# Side-chain replacements in a nanobody against an ACB domain-containing protein

The target, an ACB domain-containing protein, has the sequence: MSLDNRFQKVADEIRRLKTKPDDEDLLEIYGLYKQATMGDINRDRSLLSIEDLKGRAKWEAWHLMKGIKQDEAKEQYIYKAQKLIEEIGLK

The starting binder, a 117-residue nanobody, has the sequence: EVQLVESGGGLVQPGGSLRLSCVGSGRGFRHHIVGWYRQAPGQEPEFLARILPYGDTDYADSVKGRFTISRDLAKSTVYLQMDYLKPEDTAVYYCNAEGVFFDDEAWGQGTQVTVSS

Predicted starting complex, target first:
């Protein structure tokens, strides 16, 4: 199975977790997903509304992944997603 | 769910200082958005300060330069350092926590701060 197919498979499975992971895990998985699909963050933080608190937190989660190549981010995403699936289980 | 307990309030003279603590427990608190609010009798609640999961902070203009929010992740505690206190700072102070990926919100029971000579 290609890297892209493995990546998409776990991305689909994450939506079927029995319970929602905590924010720590979700912020990491969100940042890796954005890095894997879009590469380095390319949006100016000043374009976010100061009142968009959740968006600001997510922006920083993606920004922390800067410099990781997209294929590497896919591998890291797969690893993290598989750990969550193992720990939590699927519906 | 996240549960919050405020402490550190009390009676202080004008010009004095207090440090409020908000101790959080429960899943994910260490990565929640945490804020401080206050409410005086007969007034609407007022936003004071907040801290985001990675340390970004906001302050209301009314307290900027006098109040400082900080977080100790090891103790699961968010602090509000209040300096140069004035009689108009008298209120019940509340902490609030909100998840990034959850539509949950938790409030503490509040701690009274009274600034009077």
């Amino acid at each position: 199975m290609s890297l892209d197919n493995r990546f998409q498979k776990v991305a689909d499975e994450i939506r079927r977790l029995k319970t929602k992971p905590d924010d720590e895990d979700l912020l990491e998985i969100y940042g890796l997903y954005k890095q894997a699909t879009m590469g380095d963050i390319n949006r100016d933080r000043s374009l976010l509304s100061i009142e968009d608190l959740k968006g600001r937190a997510k922006w920083e989660a993606w920004h922390l992944m800067k410099g990781i190549k997209q294929d590497e981010a896919k591998e890291q995403y797969i690893y993290k997603a598989q750990k969550l699936i193992e720990e939590i289980g699927l519906k | 769910e996240v549960q919050l307990v405020e402490s550190g309030g009390g009676l202080v003279q004008p010009g004095g200082s207090l440090r409020l603590s908000c101790v959080g427990s429960g899943r994910g608190f260490r990565h929640h958005i945490v804020g401080w609010y206050r409410q005086a009798p007969g007034q609407e609640p007022e936003f004071l300060a907040r801290i985001l999961p990675y340390g970004d902070t906001d302050y209301a203009d009314s307290v900027k330069g006098r109040f400082t929010i900080s977080r100790d992740l090891a103790k699961s505690t968010v602090y509000l350092q209040m300096d140069y206190l004035k009689p108009e700072d008298t209120a019940v102070y509340y902490c609030n926590a909100e998840g990034v990926f959850f539509d949950d919100e938790a409030w503490g029971q509040g701690t009274q701060v009274t600034v009077s000579s």

The site is largely helical, comprising target residues between Asp23 and Tyr30, Arg45, and a stretch from Leu53 to Leu64, together with the Lys20–Asp22 loop. The binder meets it with all three complementarity-determining regions (CDRs). Numbering is sequential along each chain and follows no antibody scheme. All structures and outcomes are computed, and none has been confirmed by experiment.

## Step 1. Tyr54Ile

Binder Tyr54, in CDR2, lies against target Leu27, Glu60, Ala61 and Leu64. The Tyr54Ile variant is set against the starting design, and its predicted binding is inferior. Isoleucine retains Glu60 and Ala61, and binder residues 54 and 56 gain backbone hydrogen bonds to Glu60, but both leucines are lost. The shorter, branched side chain probably cannot span this surface.

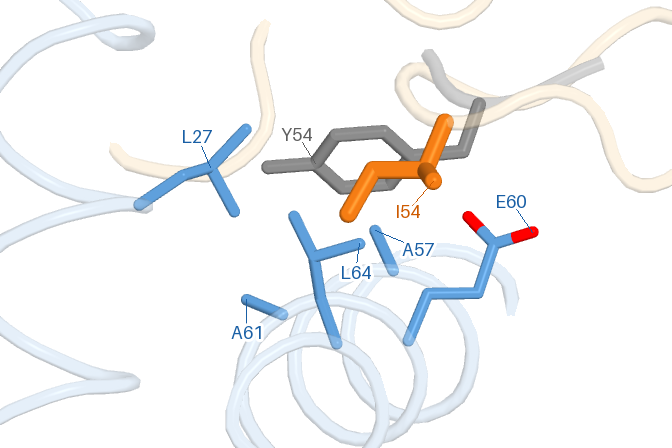
Tyr54Ile beside target Leu27, Glu60, Ala61 and Leu64, with the old side chain gray, the new one orange and target residues blue. Here and below, any dashes link polar atoms that lie close in one sampled model; a bond that most other predictions lack is treated as absent in the text.

## Step 2. Tyr54Phe

Tyr54Phe removes only the hydroxyl from the ring that covers target Leu27, Glu60, Ala61 and Leu64. The variant is predicted to perform on par with the starting design, which is retained. Phenylalanine reaches the same residues, suggesting that the ring does the work and the hydroxyl adds little.

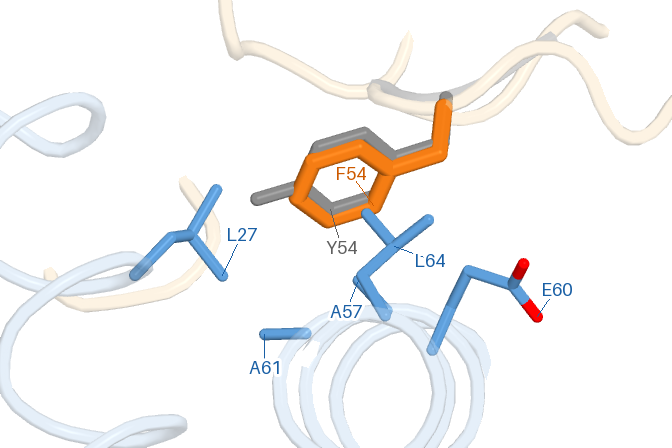
Tyr54Phe with target Leu27, Glu60, Ala61 and Leu64.

## Step 3. Pro53Met

Binder Pro53, also in CDR2, rests on target Leu27 and Ala57. If Pro53Met is made, the binder is expected to bind far worse. The variant cannot be placed reliably on the target, so its contacts are unknown. Methionine may be too long for this space, or the loop may need proline's rigidity.

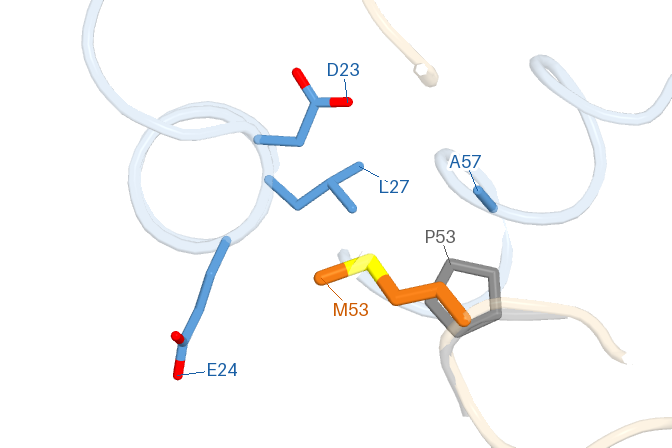
Pro53Met with target Asp23, Glu24, Leu27 and Ala57.

## Step 4. His31Phe

In CDR1, binder His31 sits against target Asp23, Glu24 and Leu27. When His31Phe is compared with the starting design, its predicted binding is superior, and it becomes the best design so far. Phenylalanine keeps the same partners, although binder Arg27 no longer touches target Asp22. A larger, less polar ring plausibly covers Leu27 and the carbon portions of the acidic side chains more effectively.

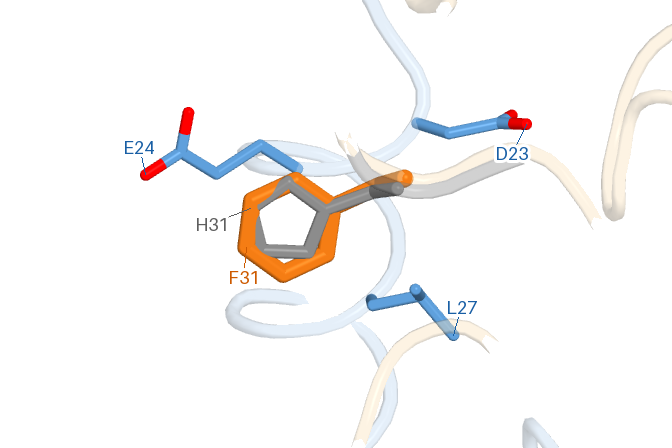
His31Phe with target Asp23, Glu24 and Leu27.

## Step 5. Phe101Arg

Binder Phe101, in CDR3, nestles among target Leu26, Leu27, Tyr30 and Lys58, while its backbone hydrogen-bonds to Lys20 and Asp23. The Phe101Arg variant is predicted to perform far worse than the best design so far. No dependable bound arrangement emerges. A positive charge is probably ill suited to a largely nonpolar pocket bordered by lysine.

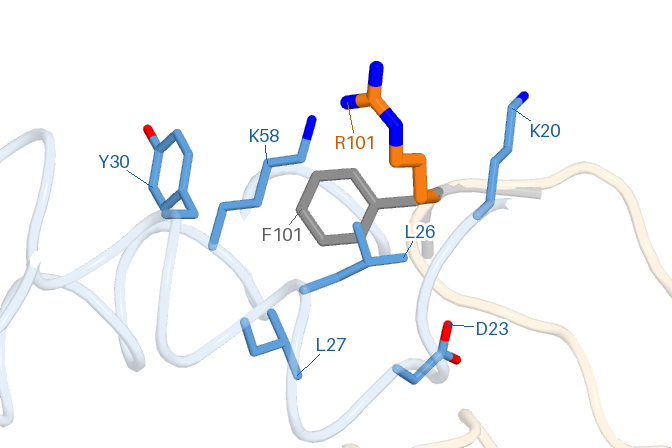
Phe101Arg with target Lys20, Asp23, Leu26, Leu27, Tyr30 and Lys58.

## Step 6. Phe101Ile

Phe101Ile puts an aliphatic side chain in place of the ring held by target Leu26, Leu27, Tyr30 and Lys58. With this replacement, the binder is expected to bind far worse. Isoleucine touches only the leucines, and the backbone hydrogen bonds to Lys20 and Asp23 disappear. Hydrophobicity alone seems insufficient without the ring's size and shape.

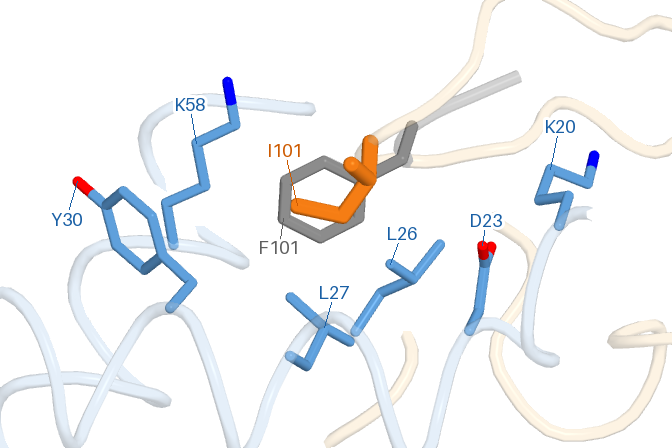
Phe101Ile with target Lys20, Asp23, Leu26, Leu27, Tyr30 and Lys58.

## Step 7. Phe101Asn

Phe101Asn offers the same pocket, where the ring meets the leucines and Tyr30, a small polar amide. Against the best design so far, the variant's computed binding is far inferior. Asparagine merely grazes target Lys20, Asp23, Leu26 and Lys54. Binder Ile33 and Glu98 also lose their packing against Lys54, and Val100 against Lys58, which suggests that Phe101 anchors the surrounding interface.

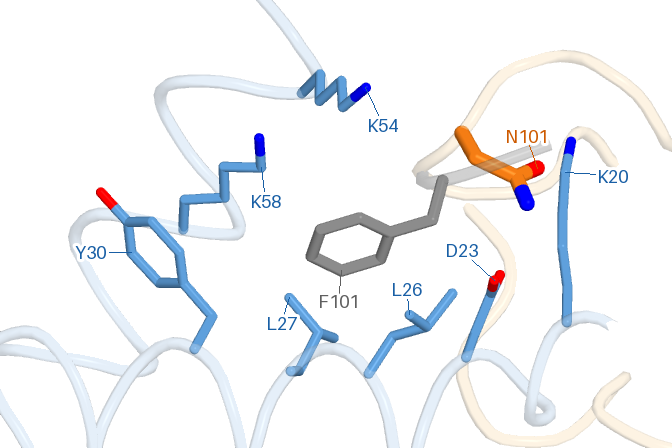
Phe101Asn with target Lys20, Asp23, Leu26, Leu27, Tyr30, Lys54 and Lys58.

## Step 8. Glu98Asp

Binder Glu98, in CDR3, lies along target Lys54 and forms a salt bridge with it. The Glu98Asp variant is predicted to outperform the best design so far and is carried forward alongside His31Phe. Aspartate gives up the packing but keeps the salt bridge, and binder Gly99 gains a backbone hydrogen bond to Lys54. The shorter acid may hold the lysine where the loop backbone can also engage it.

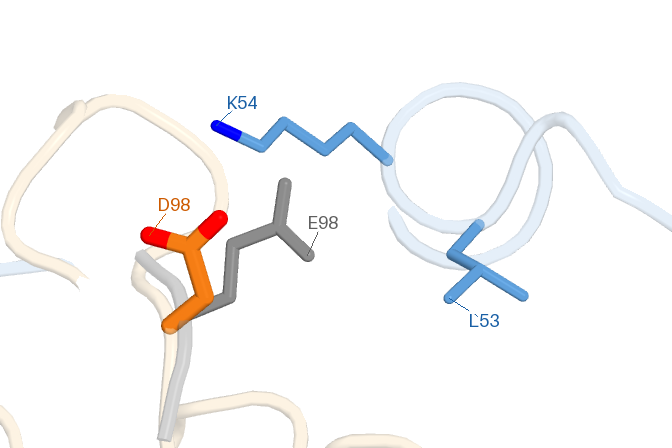
Glu98Asp with target Leu53 and Lys54.

## Step 9. Asp104Ala

Binder Asp104, in CDR3, has no persistent contact with the target. If Asp104Ala is made, the binder is expected to bind worse. Alanine makes no lasting contact either, yet backbone hydrogen bonds from binder Gly99 to target Lys54 and from Phe101 to Lys20 vanish, as does the contact of Phe102 with target Asp22. Asp104 may therefore act indirectly, by supporting the loop's conformation.

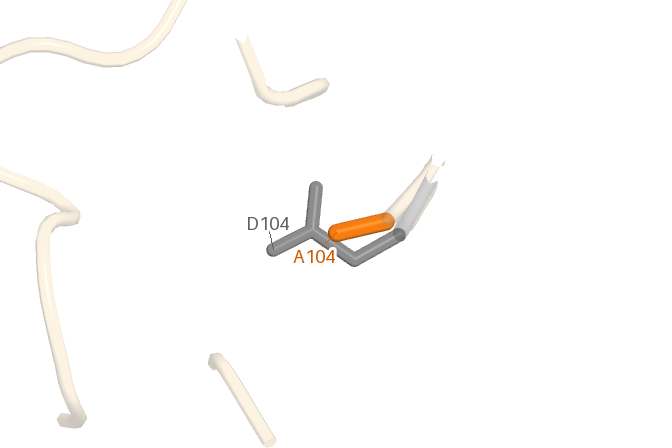
Asp104Ala, with no target residue close enough to be drawn.

## Step 10. Ile33Pro

Binder Ile33, in CDR1, contacts target Leu53 and Lys54. The Ile33Pro variant is set against the best design so far, and its predicted binding is far inferior. Proline keeps only Leu53. Elsewhere, binder Arg50 gains a salt bridge to target Glu51, and binder Asp58 meets target Ile50. These new contacts may reflect a shifted binder, since proline both shortens the side chain's reach and constrains the backbone.

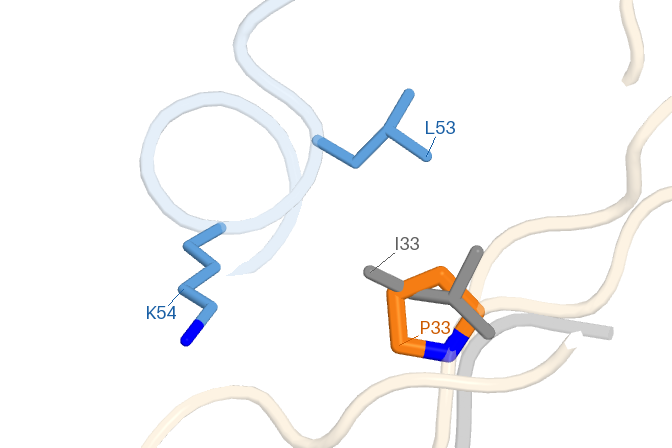
Ile33Pro with target Leu53 and Lys54.

## Step 11. Gly99Arg

Binder Gly99, in CDR3, contributes a backbone hydrogen bond to target Lys54. The Gly99Arg variant is predicted to perform worse than the best design so far. Arginine keeps that bond, forms a salt bridge with target Asp23 and hydrogen-bonds to the Pro21 backbone, while binder Arg27 pairs with Asp22. However, Arg27 loses its hydrogen bond to Lys20, and Phe101 loses those to Lys20 and Asp23. The added bulk apparently displaces interactions worth more than the new charge pairs.

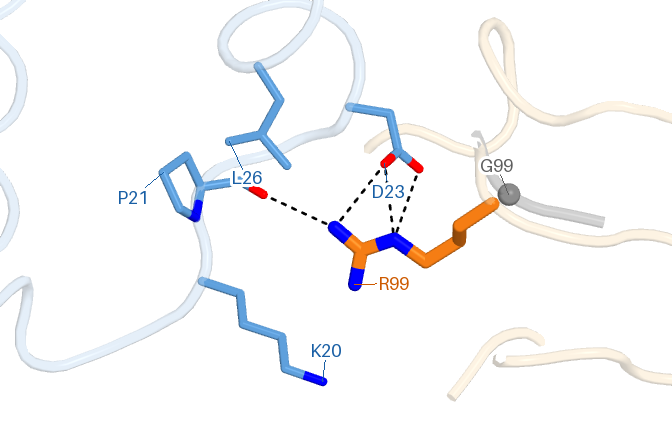
Gly99Arg with target Lys20, Pro21, Asp23 and Leu26.

## Step 12. Arg27Lys

Binder Arg27, in CDR1, hydrogen-bonds to the backbone of target Lys20. If Arg27Lys is made, the binder is expected to bind worse. Lysine rests against Asp22 instead, and the backbone hydrogen bonds of binder Gly99 and Phe101 to the target are lost. Since the charge is conserved, arginine's reach and guanidinium group are probably what matter.

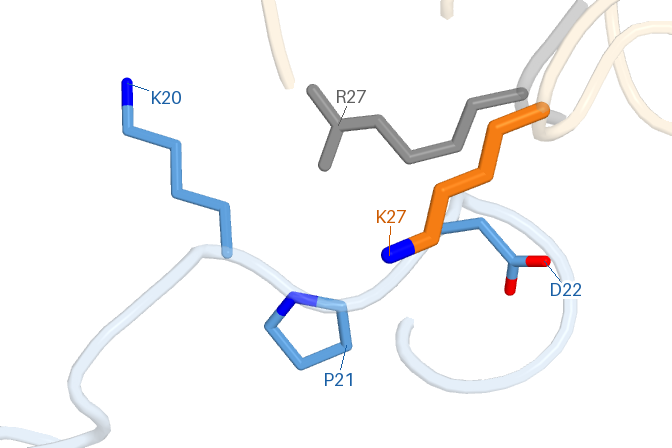
Arg27Lys with target Lys20, Pro21 and Asp22.

## Step 13. Gly99Tyr

Gly99Tyr adds an aromatic ring where the binder's only contact is a backbone hydrogen bond to target Lys54. Compared with the best design so far, predicted binding is far inferior. The variant's position on the target is too uncertain to assign contacts. Together with the arginine result, this suggests little room for a large side chain, although glycine's backbone flexibility may also matter.

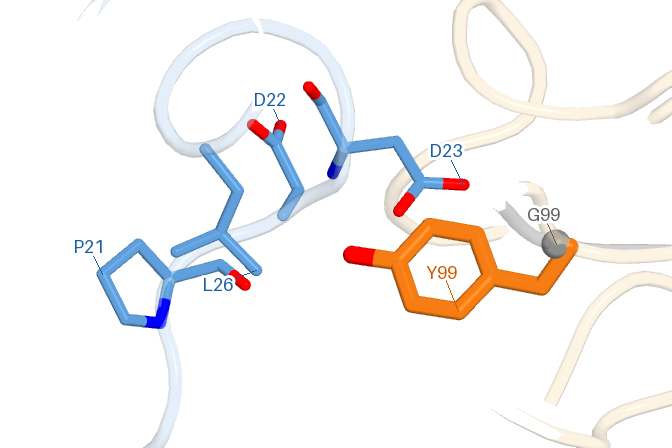
Gly99Tyr laid onto the earlier design's pose, with target Pro21, Asp22, Asp23 and Leu26.

## Step 14. Leu52Phe

Binder Leu52, in CDR2, leans on target Arg56 alone. The Leu52Phe variant is predicted to perform better than the best design so far, and joins His31Phe and Glu98Asp. The ring extends across target Leu53, Arg56 and Ala57. Binder Ile33 also reaches Ala57, and Tyr54 and Gly55 gain backbone hydrogen bonds to target Glu60. Phenylalanine likely fills unused space and seats CDR2 more closely on the helix.

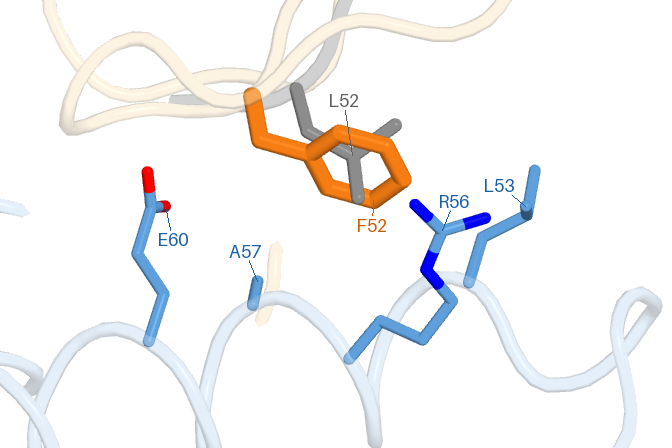
Leu52Phe with target Leu53, Arg56, Ala57 and Glu60.

## Step 15. Tyr54Val

Binder Tyr54 now combines its coverage of target Leu27, Glu60, Ala61 and Leu64 with a backbone hydrogen bond to Glu60. With Tyr54Val, the binder is expected to bind worse than the best design so far. Valine touches only Glu60 and Leu64. Binder Phe52 gains contact with Glu60, but residues 54 to 56 lose their backbone hydrogen bonds to it, and the negative charge of binder Asp56 comes close to its own. Valine seems too small to reach Leu27 or keep the loop seated.

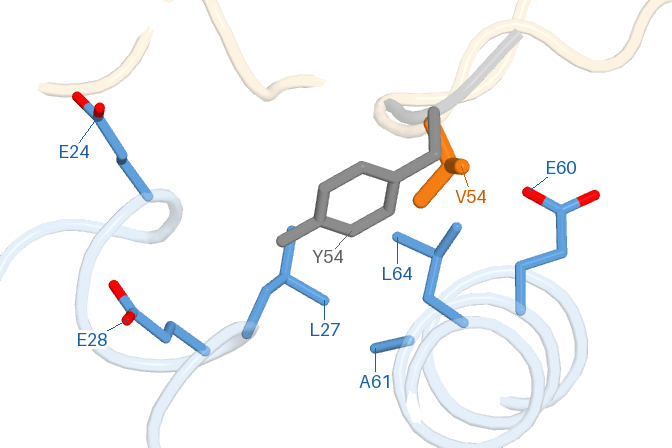
Tyr54Val with target Glu24, Leu27, Glu28, Glu60, Ala61 and Leu64.

## Step 16. Phe31Leu

Binder Phe31 covers target Asp23, Glu24 and Leu27. The Phe31Leu variant is set against the best design so far, and its computed binding is far inferior. Leucine retains Glu24 and Leu27 but misses Asp23, which histidine and phenylalanine both reach. The position appears to favor a flat ring, and lower polarity alone does not suffice.

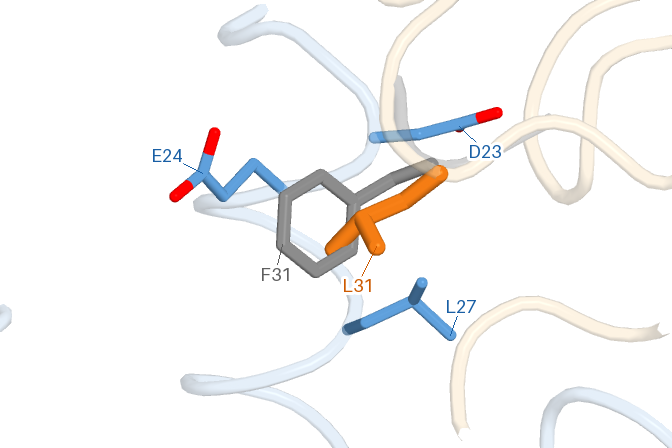
Phe31Leu with target Asp23, Glu24 and Leu27.

## Step 17. Tyr54Ile

Tyr54Ile recurs on the design carrying Phe31, Phe52 and Asp98, where tyrosine spans target Leu27, Glu60, Ala61 and Leu64. The variant is predicted to perform far worse than the best design so far. Isoleucine keeps all but Leu27 and forfeits the backbone hydrogen bond to Glu60. Loss of Leu27 is common to every branched replacement tried here. The penalty may exceed that of step 1 because there is now also a hydrogen bond to lose.

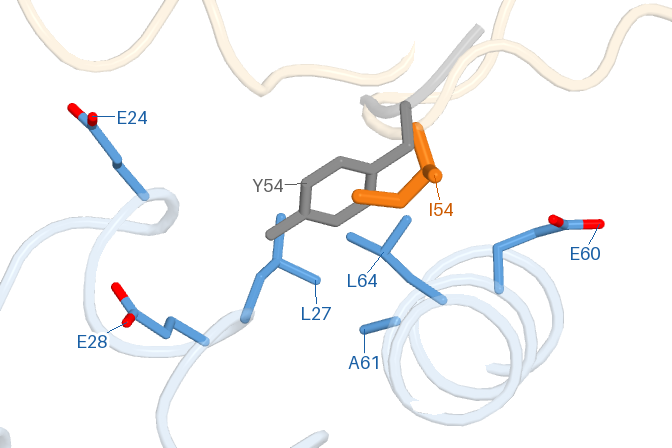
Tyr54Ile with target Glu24, Leu27, Glu28, Glu60, Ala61 and Leu64.

## The resulting design and what the target favors

The best design overall is His31Phe/Leu52Phe/Glu98Asp. Its interface is modelled with confidence, and it is predicted to bind far better than the starting design.

Its sequence is: EVQLVESGGGLVQPGGSLRLSCVGSGRGFRFHIVGWYRQAPGQEPEFLARIFPYGDTDYADSVKGRFTISRDLAKSTVYLQMDYLKPEDTAVYYCNADGVFFDDEAWGQGTQVTVSS

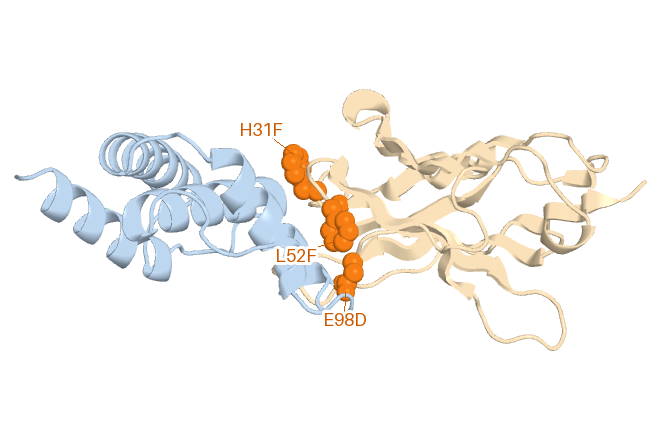
The final complex, with the target pale blue, the binder pale orange and the side chains that differ from the start as orange spheres.

The predictions favor aromatic rings on the nonpolar parts of this site. Binder Phe101 occupies the pocket of target Leu26, Leu27, Tyr30 and Lys58. Phe31 and a tyrosine or phenylalanine at 54 also converge on Leu27, while Phe52 covers Leu53, Arg56 and Ala57. Between them, Pro53 and Ile33 supply compact nonpolar packing.

Around this core, the models favor a short acid at binder position 98 for target Lys54, and they preserve salt bridges from Asp103 to Lys54 and from Asp56 and Asp58 to Arg56. Backbone hydrogen bonds tie CDR3 to target Lys20, Asp23 and Lys54, and CDR2 to Glu60. Arg27 and Asp104 appear worth keeping, although neither has a steady target contact in the final model.

The predictions disfavor aliphatic substitutes for the rings at 31, 54 and 101, charged or polar groups at 101, bulk at 99, methionine at 53 and proline at 33. A new salt bridge does not guarantee better predicted binding when it comes at the expense of existing packing or backbone hydrogen bonds.